User: How does a small protein hold on to a helix that mixes oily and aromatic side chains with lysines and arginine? That is the problem at this site on a Prasinovirus HpcH/HpaI aldolase/citrate lyase domain-containing protein.

The target sequence: MNHIVLLIRIKKIKQFYKMNTSLTSLKNFSVVGVKTSFEDEGAHPLNVYKLRSVTNKVGLDLNIKIGGAEAKTDFKMAMEMDSDSVVAPMIESSFALSKFTEYSKHHDITRGINIESKQGVANLKSILESKYADDIDYICIGRSDLANSYEQDEKYILSDEFCDVVTDALTMIKHRGLMTCMGGTFDLRSYDFVKFLYENELIDKVETRYIIFKADENFISNFDDAITHALIFEYEYMKTLHEDRRTEMEEYSHRCDVIKKRLAGHIDFV

The starting minibinder, 76 residues long: SQLKREFEALLERATAAIDRLEDLEARWKADPGGPDSPEGKRLAAQMKALIPVLAAFLTEFERQLKEVYAEEEAAE

Predicted structure:
């Protein structure tokens, strides 16, 4: 009964060791950071803190996607987590960009935005021509959401038409003097396009769901292994989150058992 | 490295001990005779015997992990 503390401590050591080992292996493939989000599945700040702890140990950046252009509370939490960078998702206009830069530009942190919808692409020239583009460091093209905004499936991501849209966007961003990043779903079929972007100096970084790679010769040469190891990290991290929720459920179950004991003989339990 | 392999072996043994303790606890809770029955008392004694084993694993974890991280730091 008093063994719960021992179990929790051992499980935390195991979790941290597994994540540390996985991230250390990723350094062989030009990994520069880990990204996370406050928006997906109601991400708990303790999960972000866990990622900050392991990235600090390994020597990697932490990037946090905030809830939107006006997500000041998320931005404040990212600053309190000592995040290396923040990104505002789904920017579709120079006005939305201004809402993000208005409060964030006064802080010493790397700032980015995602262009990940057809409207964002349609307005990209206007966004880049605005003075607010002076207040950000990079733009990431989010391919999965962008393809979805055209009402197309993942096969469209590999199409010549979609690749031309992405290439044109990255060219405009580079011409503006900003760093470029590309996200979305990656597999072996993505290699040719990523290699093309690298050879034409159009891409600085590539992002999986949780891993940020520098798009350099080492990453390109080891693309399959890099993507595979990024998925291994994601798997290990998801196992950690699952274990934490199971532990929480066990704690609640224990509390219920204590209460049942106090109520013994007073009420029936189903 | 040799240190990491030794630590991972220790981690596997401790995981097995945790799994056994959790199995015993589940059986103890599910026992129809309750905690004061002969089977309930037997299961509780088995769980109690594992506590110092887990504590010993934790002590050895902290010792070995310190060495593993020191090795990683030196390799950077």
């Amino acid at each position: 009964m008093n063994h719960i503390v021992l179990l929790i401590r051992i499980k935390k050591i195991k979790q941290f060791y597994k994540m540390n080992t996985s991230l250390t292996s990723l350094k062989n493939f030009s990994v520069v950071g880990v990204k996370t989000s406050f928006e997906d599945e109601g991400a708990h700040p303790l999960n972000v803190y866990k990622l900050r702890s392991v990235t600090n140990k390994v020597g990697l950046d932490l990037n946090i996607k905030i809830g939107g252009a006006e997500a000041k509370t998320d931005f404040k939490m990212a600053m309190e987590m000592d995040s290396d960078s923040v990104v505002a998702p789904m920017i579709e206009s120079s006005f939305a960009l201004s809402k993000f830069t208005e409060y964030s530009k006064h802080h010493d942190i790397t700032r980015g935005i995602n262009i990940e919808s057809k409207q964002g692409v349609a307005n990209l020239k206007s966004i880049l021509e605005s003075k607010y583009a002076d207040d950000i460091d990079y733009i990431c093209i989010g391919r999965s959401d962008l393809a979805n905004s055209y009402e197309q499936d993942e096969k469209y991501i590999l199409s010549d038409e979609f690749c031309d849209v992405v290439t044109d966007a990255l060219t405009m961003i580079k011409h503006r003097g900003l760093m470029t990043c590309m996200g979305g779903t990656f597999d072996l079929r993505s290699y040719d396009f990523v290699k093309f972007l690298y050879e034409n100096e159009l891409i600085d970084k590539v992002e999986t769901r949780y891993i940020i790679f520098k798009a350099d010769e080492n990453f390109i040469s080891n693309f399959d292994d890099a993507i595979t190891h990024a998925l291994i990290f994601e798997y290990e991290y998801m196992k950690t989150l699952h274990e934490d929720r199971r532990t929480e459920m066990e704690e609640y179950s224990h509390r219920c058992d204590v209460i049942k004991k106090r109520l013994a003989g007073h009420i029936d339990f189903v | 490295s040799q240190l990491k392999r030794e630590f991972e072996a220790l981690l596997e043994r401790a995981t097995a001990a945790i799994d056994r303790l959790e199995d015993l606890e589940a059986r103890w809770k599910a026992d129809p005779g309750g905690p004061d029955s002969p089977e309930g008392k037997r299961l509780a004694a088995q769980m109690k015997a594992l506590i110092p084993v887990l504590a010993a694993f934790l002590t050895e974890f902290e010792r070995q992990l310190k060495e593993v991280y020191a090795e990683e730091e030196a390799a950077e």

Reply: It has to cover the nonpolar surface while leaving charged groups either a partner or access to water. Every structure and change in binding discussed here is computed rather than measured. Each variant is compared with the baseline, the best design so far.

User: Take E8L/L58V. Binder E8 hydrogen-bonds to target Y17 and lies against it, while binder L58 contacts target R9 and I10. What happens?

Reply: The pair is predicted to be damaging, and the starting design remains the baseline. No reliable bound arrangement emerges. Leucine cannot keep the side-chain hydrogen bond, and valine shortens the reach at 58, so either mutation could be responsible.

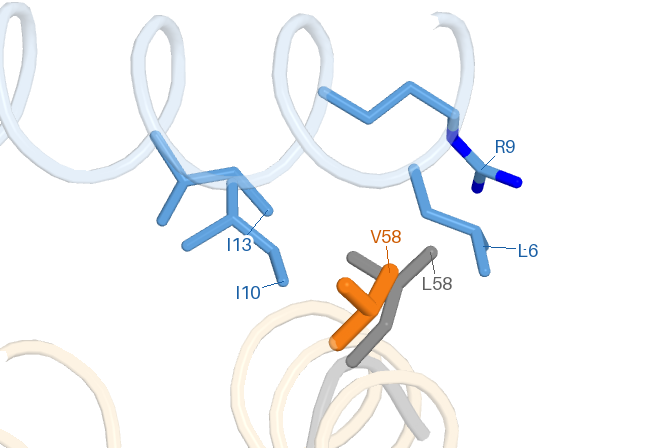
L58V overlaid on the earlier pose near target L6, R9, I10 and I13, with the old side chain gray, the new one orange and target residues blue. Only one of the repeated predictions is pictured each time, with dashes for its possible hydrogen bonds; the text goes by what most predictions agree on, which may be fewer bonds.

User: What about L58A/E76P? It changes the same leucine, along with the binder's terminal E76, which has no steady target contact.

Reply: This is also predicted to be damaging and is set aside. The binder's placement is uncertain. Alanine may leave a gap over target I10, though its effect cannot be separated from the proline's.

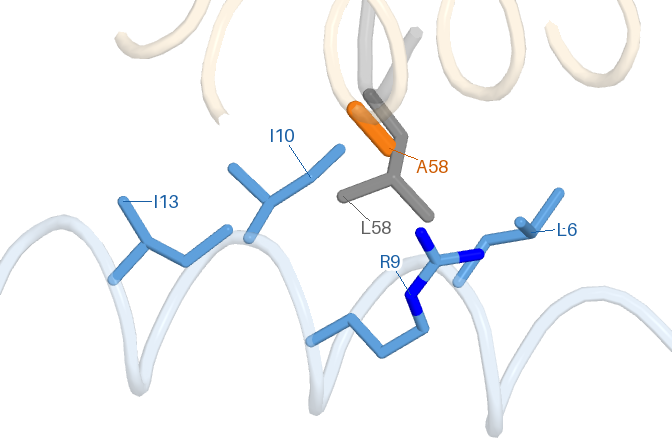
L58A beside target L6, R9, I10 and I13.

User: And E8D/E76Q, changing the glutamate against target Y17 and the one at the binder's end?

Reply: It is predicted to be advantageous and becomes the baseline. Binder D8 keeps the hydrogen bond to Y17 without the packing, and Q76 only grazes target K27 and V58. Elsewhere, binder E72 gains a hydrogen bond to target N20. A shorter acid or a neutral terminal side chain may let the helices settle more favorably, but neither is tested alone.

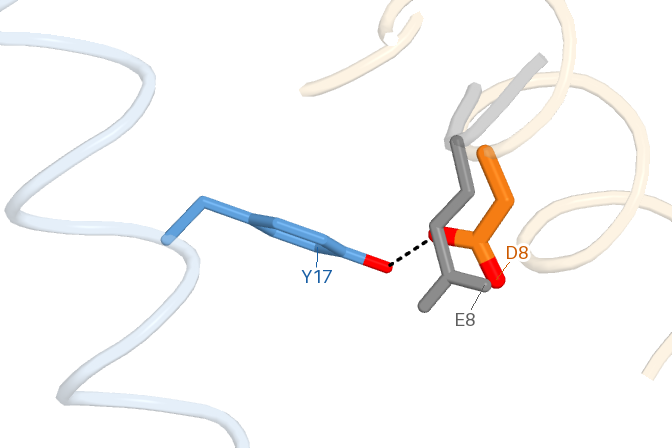
E8D beside target Y17.

User: Binder F7 also rests against target Y17. How does F7W fare?

Reply: The prediction is strongly damaging, so phenylalanine stays. There is no dependable model of the complex, but the larger indole may not fit beside the tyrosine.

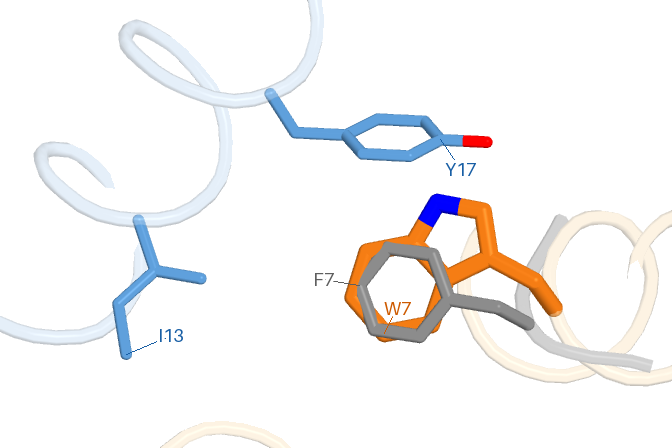
F7W overlaid on the earlier pose, with target I13 and Y17.

User: Binder L65 meets that tyrosine from the second helix. What does L65R do?

Reply: Arginine is predicted to be very damaging, and the baseline stands. Its contacts cannot be assigned with confidence. It plausibly puts a charge where the tyrosine needs a nonpolar neighbor, on a target helix already rich in positive charge.

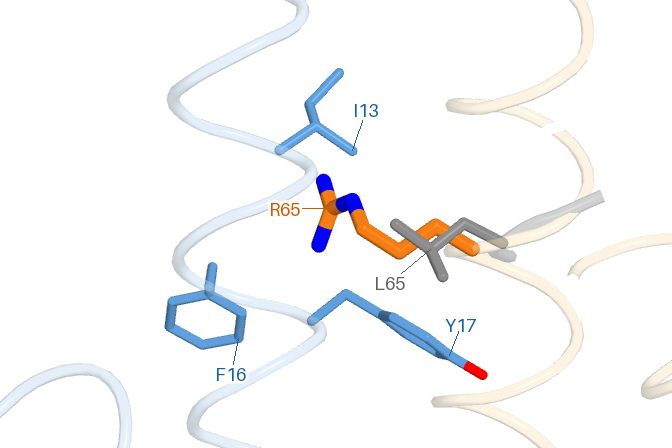
L65R overlaid on the earlier pose, with target I13, F16 and Y17.

User: Consider I18V/L21F. Binder I18 touches target L7 and I10, and binder L21 touches target H3 and L7.

Reply: Together they are predicted to be advantageous, and both carry forward. Each keeps its partners, while binder L58 now also reaches target L6. Trimming one side chain and enlarging its neighbor a turn away may improve the fit, although the credit belongs to the pair.

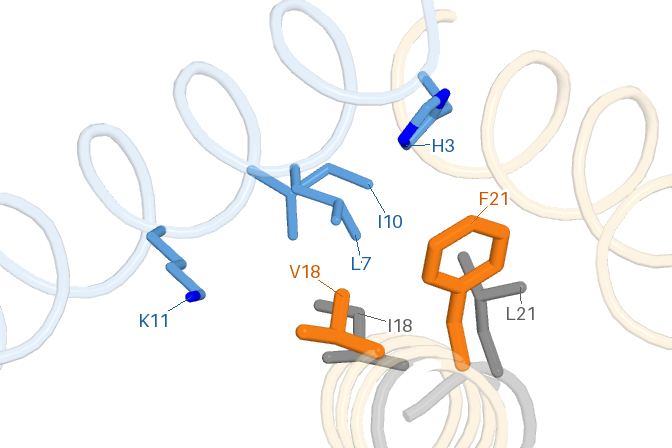
I18V/L21F with target H3, L7, I10 and K11.

User: How about L58I/Y69I? Binder L58 now lies across target L6, R9 and I10, and binder Y69 against target F16 and K57.

Reply: That combination is predicted to be severely damaging and is dropped. No convincing binding geometry appears. Isoleucine branches close to the backbone, which may spoil the fit at 58, and it lacks the broad ring at 69. Every replacement of L58 so far accompanies a setback, but always alongside another mutation.

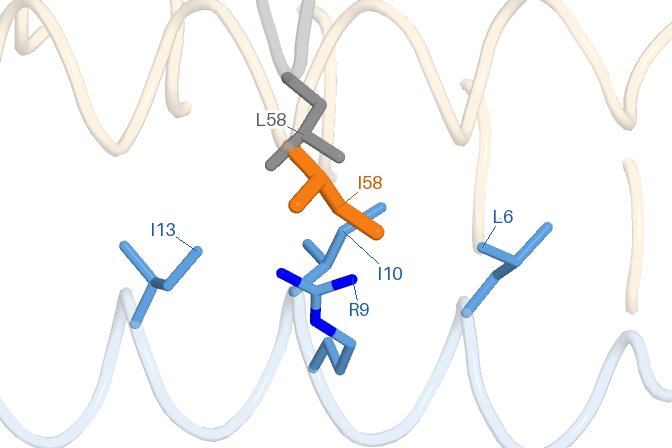
L58I among target L6, R9, I10 and I13.

User: Binder E22 forms a salt bridge with target K11. What follows from E22D?

Reply: It is predicted to be damaging, so E22 is retained. Aspartate still makes the bridge, and the contacts do not explain the loss. Its shorter reach might make the pairing less comfortable.

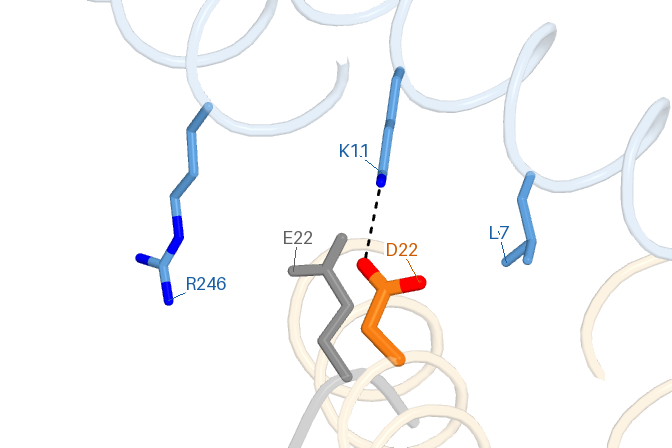
E22D with target L7, K11 and R246.

User: And E72Q, where the binder's glutamate hydrogen-bonds to target N20?

Reply: This mutation is predicted to be highly advantageous, giving a new baseline. Q72 keeps the hydrogen bond, although binder E73 loses a salt bridge to target K57. A neutral amide may suit N20 because it can both donate and accept hydrogen bonds, and costs less to withdraw from water than a carboxylate.

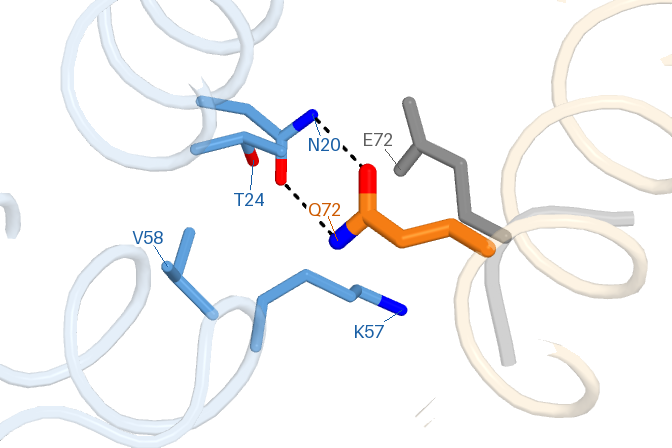
E72Q with target N20, T24, K57 and V58.

User: What of F7Y/Y69F? It adds a hydroxyl to the binder ring against target Y17 and removes one from the ring against target F16 and K57.

Reply: The exchange is predicted to be strongly damaging, and neither mutation is kept. Both rings retain their partners, binder F69 adds target N20, and binder Q72 gains a hydrogen bond to target T24. However, binder L65 loses contact with Y17. Disturbed packing around that tyrosine may outweigh the additions, though which mutation causes it is unresolved.

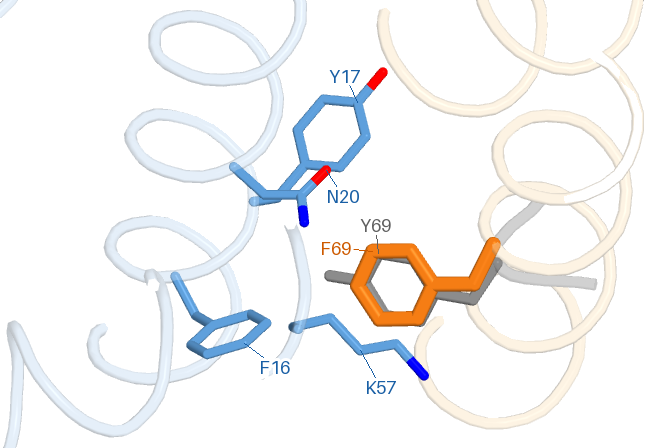
Y69F with target F16, Y17, N20 and K57.

User: Q72N shortens the binder amide that hydrogen-bonds to target N20. How does it compare?

Reply: It is predicted to be damaging, leaving Q72 in place. N72 keeps the bond and touches target T24. Binder Y69 also reaches N20, binder E73 regains its bridge to target K57, and binder Q76 hydrogen-bonds to the backbone of target V58. These additions do not account for the result. Asparagine's weaker preference for helices is one possible cost.

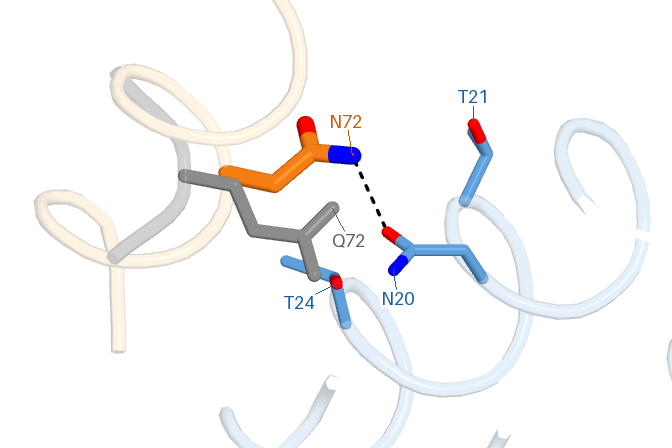
Q72N with target N20, T21 and T24, the old binder overlaid on the new pose.

User: Back at the binder's salt bridge to target K11, what does E22P do?

Reply: Proline is predicted to be very damaging and is not adopted. The binder has no well-defined placement. Proline removes both the acid and a backbone hydrogen-bond donor, so it probably disrupts the first helix as well as the bridge.

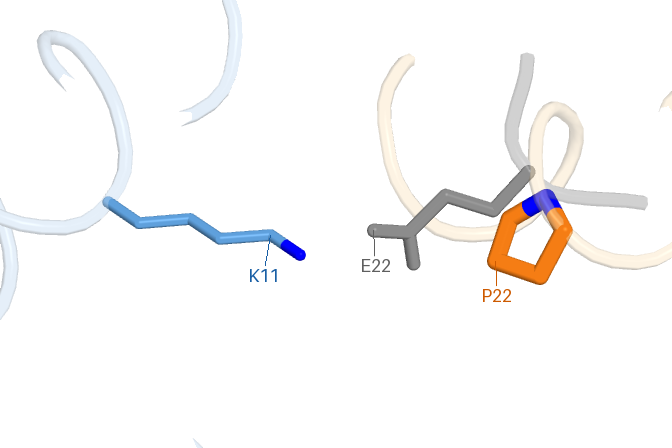
E22P overlaid on the earlier pose, with target K11.

User: Binder F21 sits against target H3 and L7. What about F21S?

Reply: Serine is predicted to be tolerated, with essentially no change, so the baseline keeps F21. S21 hydrogen-bonds to H3, and binder L54 picks up contact with target L7. These may compensate for the missing ring.

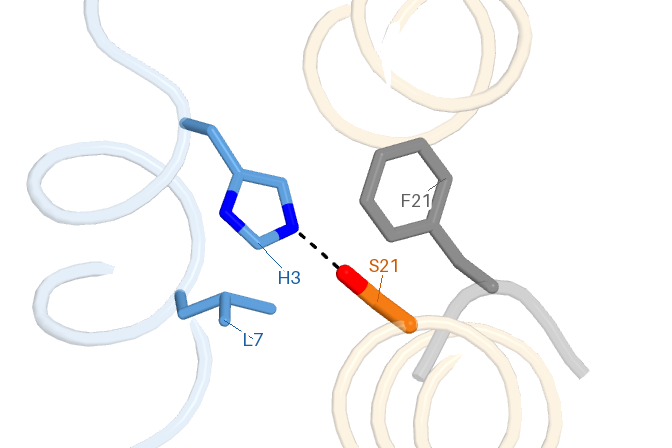
F21S beside target H3 and L7.

User: And I51R, where the binder's isoleucine leans on target H3?

Reply: It too is predicted to be tolerated, about level with the baseline, which keeps I51. Arginine merely brushes target N2, H3 and L6. At this edge of the site, its charge can probably remain in water.

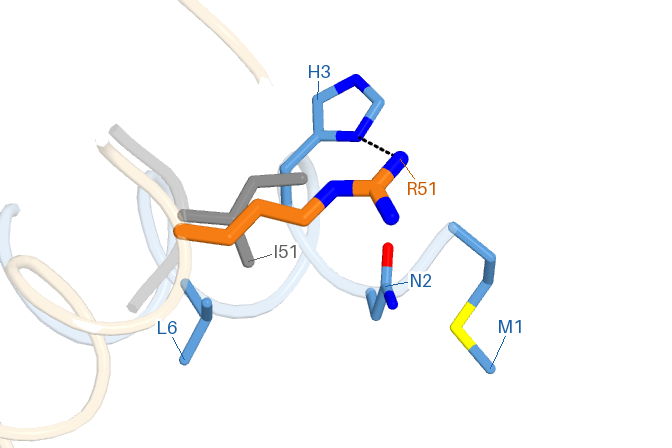
I51R near target M1, N2, H3 and L6.

User: Which design comes out best overall?

Reply: The one carrying E8D/I18V/L21F/E72Q/E76Q. Its predicted binding is far better than that of the starting design, and its interface is modelled with confidence.

Its sequence: SQLKREFDALLERATAAVDRFEDLEARWKADPGGPDSPEGKRLAAQMKALIPVLAAFLTEFERQLKEVYAEQEAAQ

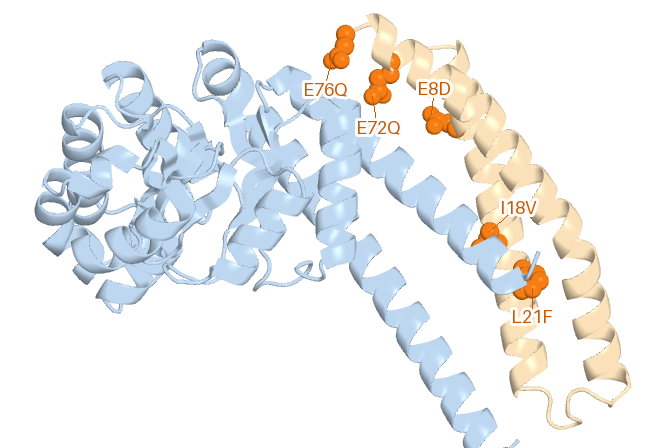
The whole final complex, with the target pale blue, the binder pale orange and side chains that differ from the start as orange spheres.

User: So what does this target want from a binder?

Reply: The predictions favor a nonpolar core, with binder V18, L54, A55, L58 and F61 covering the patch formed by target L6, L7, I10 and I13. Binder F7, L11 and L65 gather around target Y17, and the ring of binder Y69 lies against target F16 and K57. Several of these roles rest on modelled contacts alone.

Around that core, they favor polar side chains of particular length: glutamate at binder 22 for target K11, and glutamine, ahead of glutamate or asparagine, at binder 72 for target N20. Binder D8 and T15 add hydrogen bonds to target Y17 and K14, respectively. Binder positions 21 and 51 are more permissive, accepting serine and arginine in separate variants.

On the binder, the predictions argue against tryptophan at 7, arginine at 65, and aspartate or proline at 22. Less directly, since the evidence comes from paired mutations, they also discourage replacing L58 or Y69.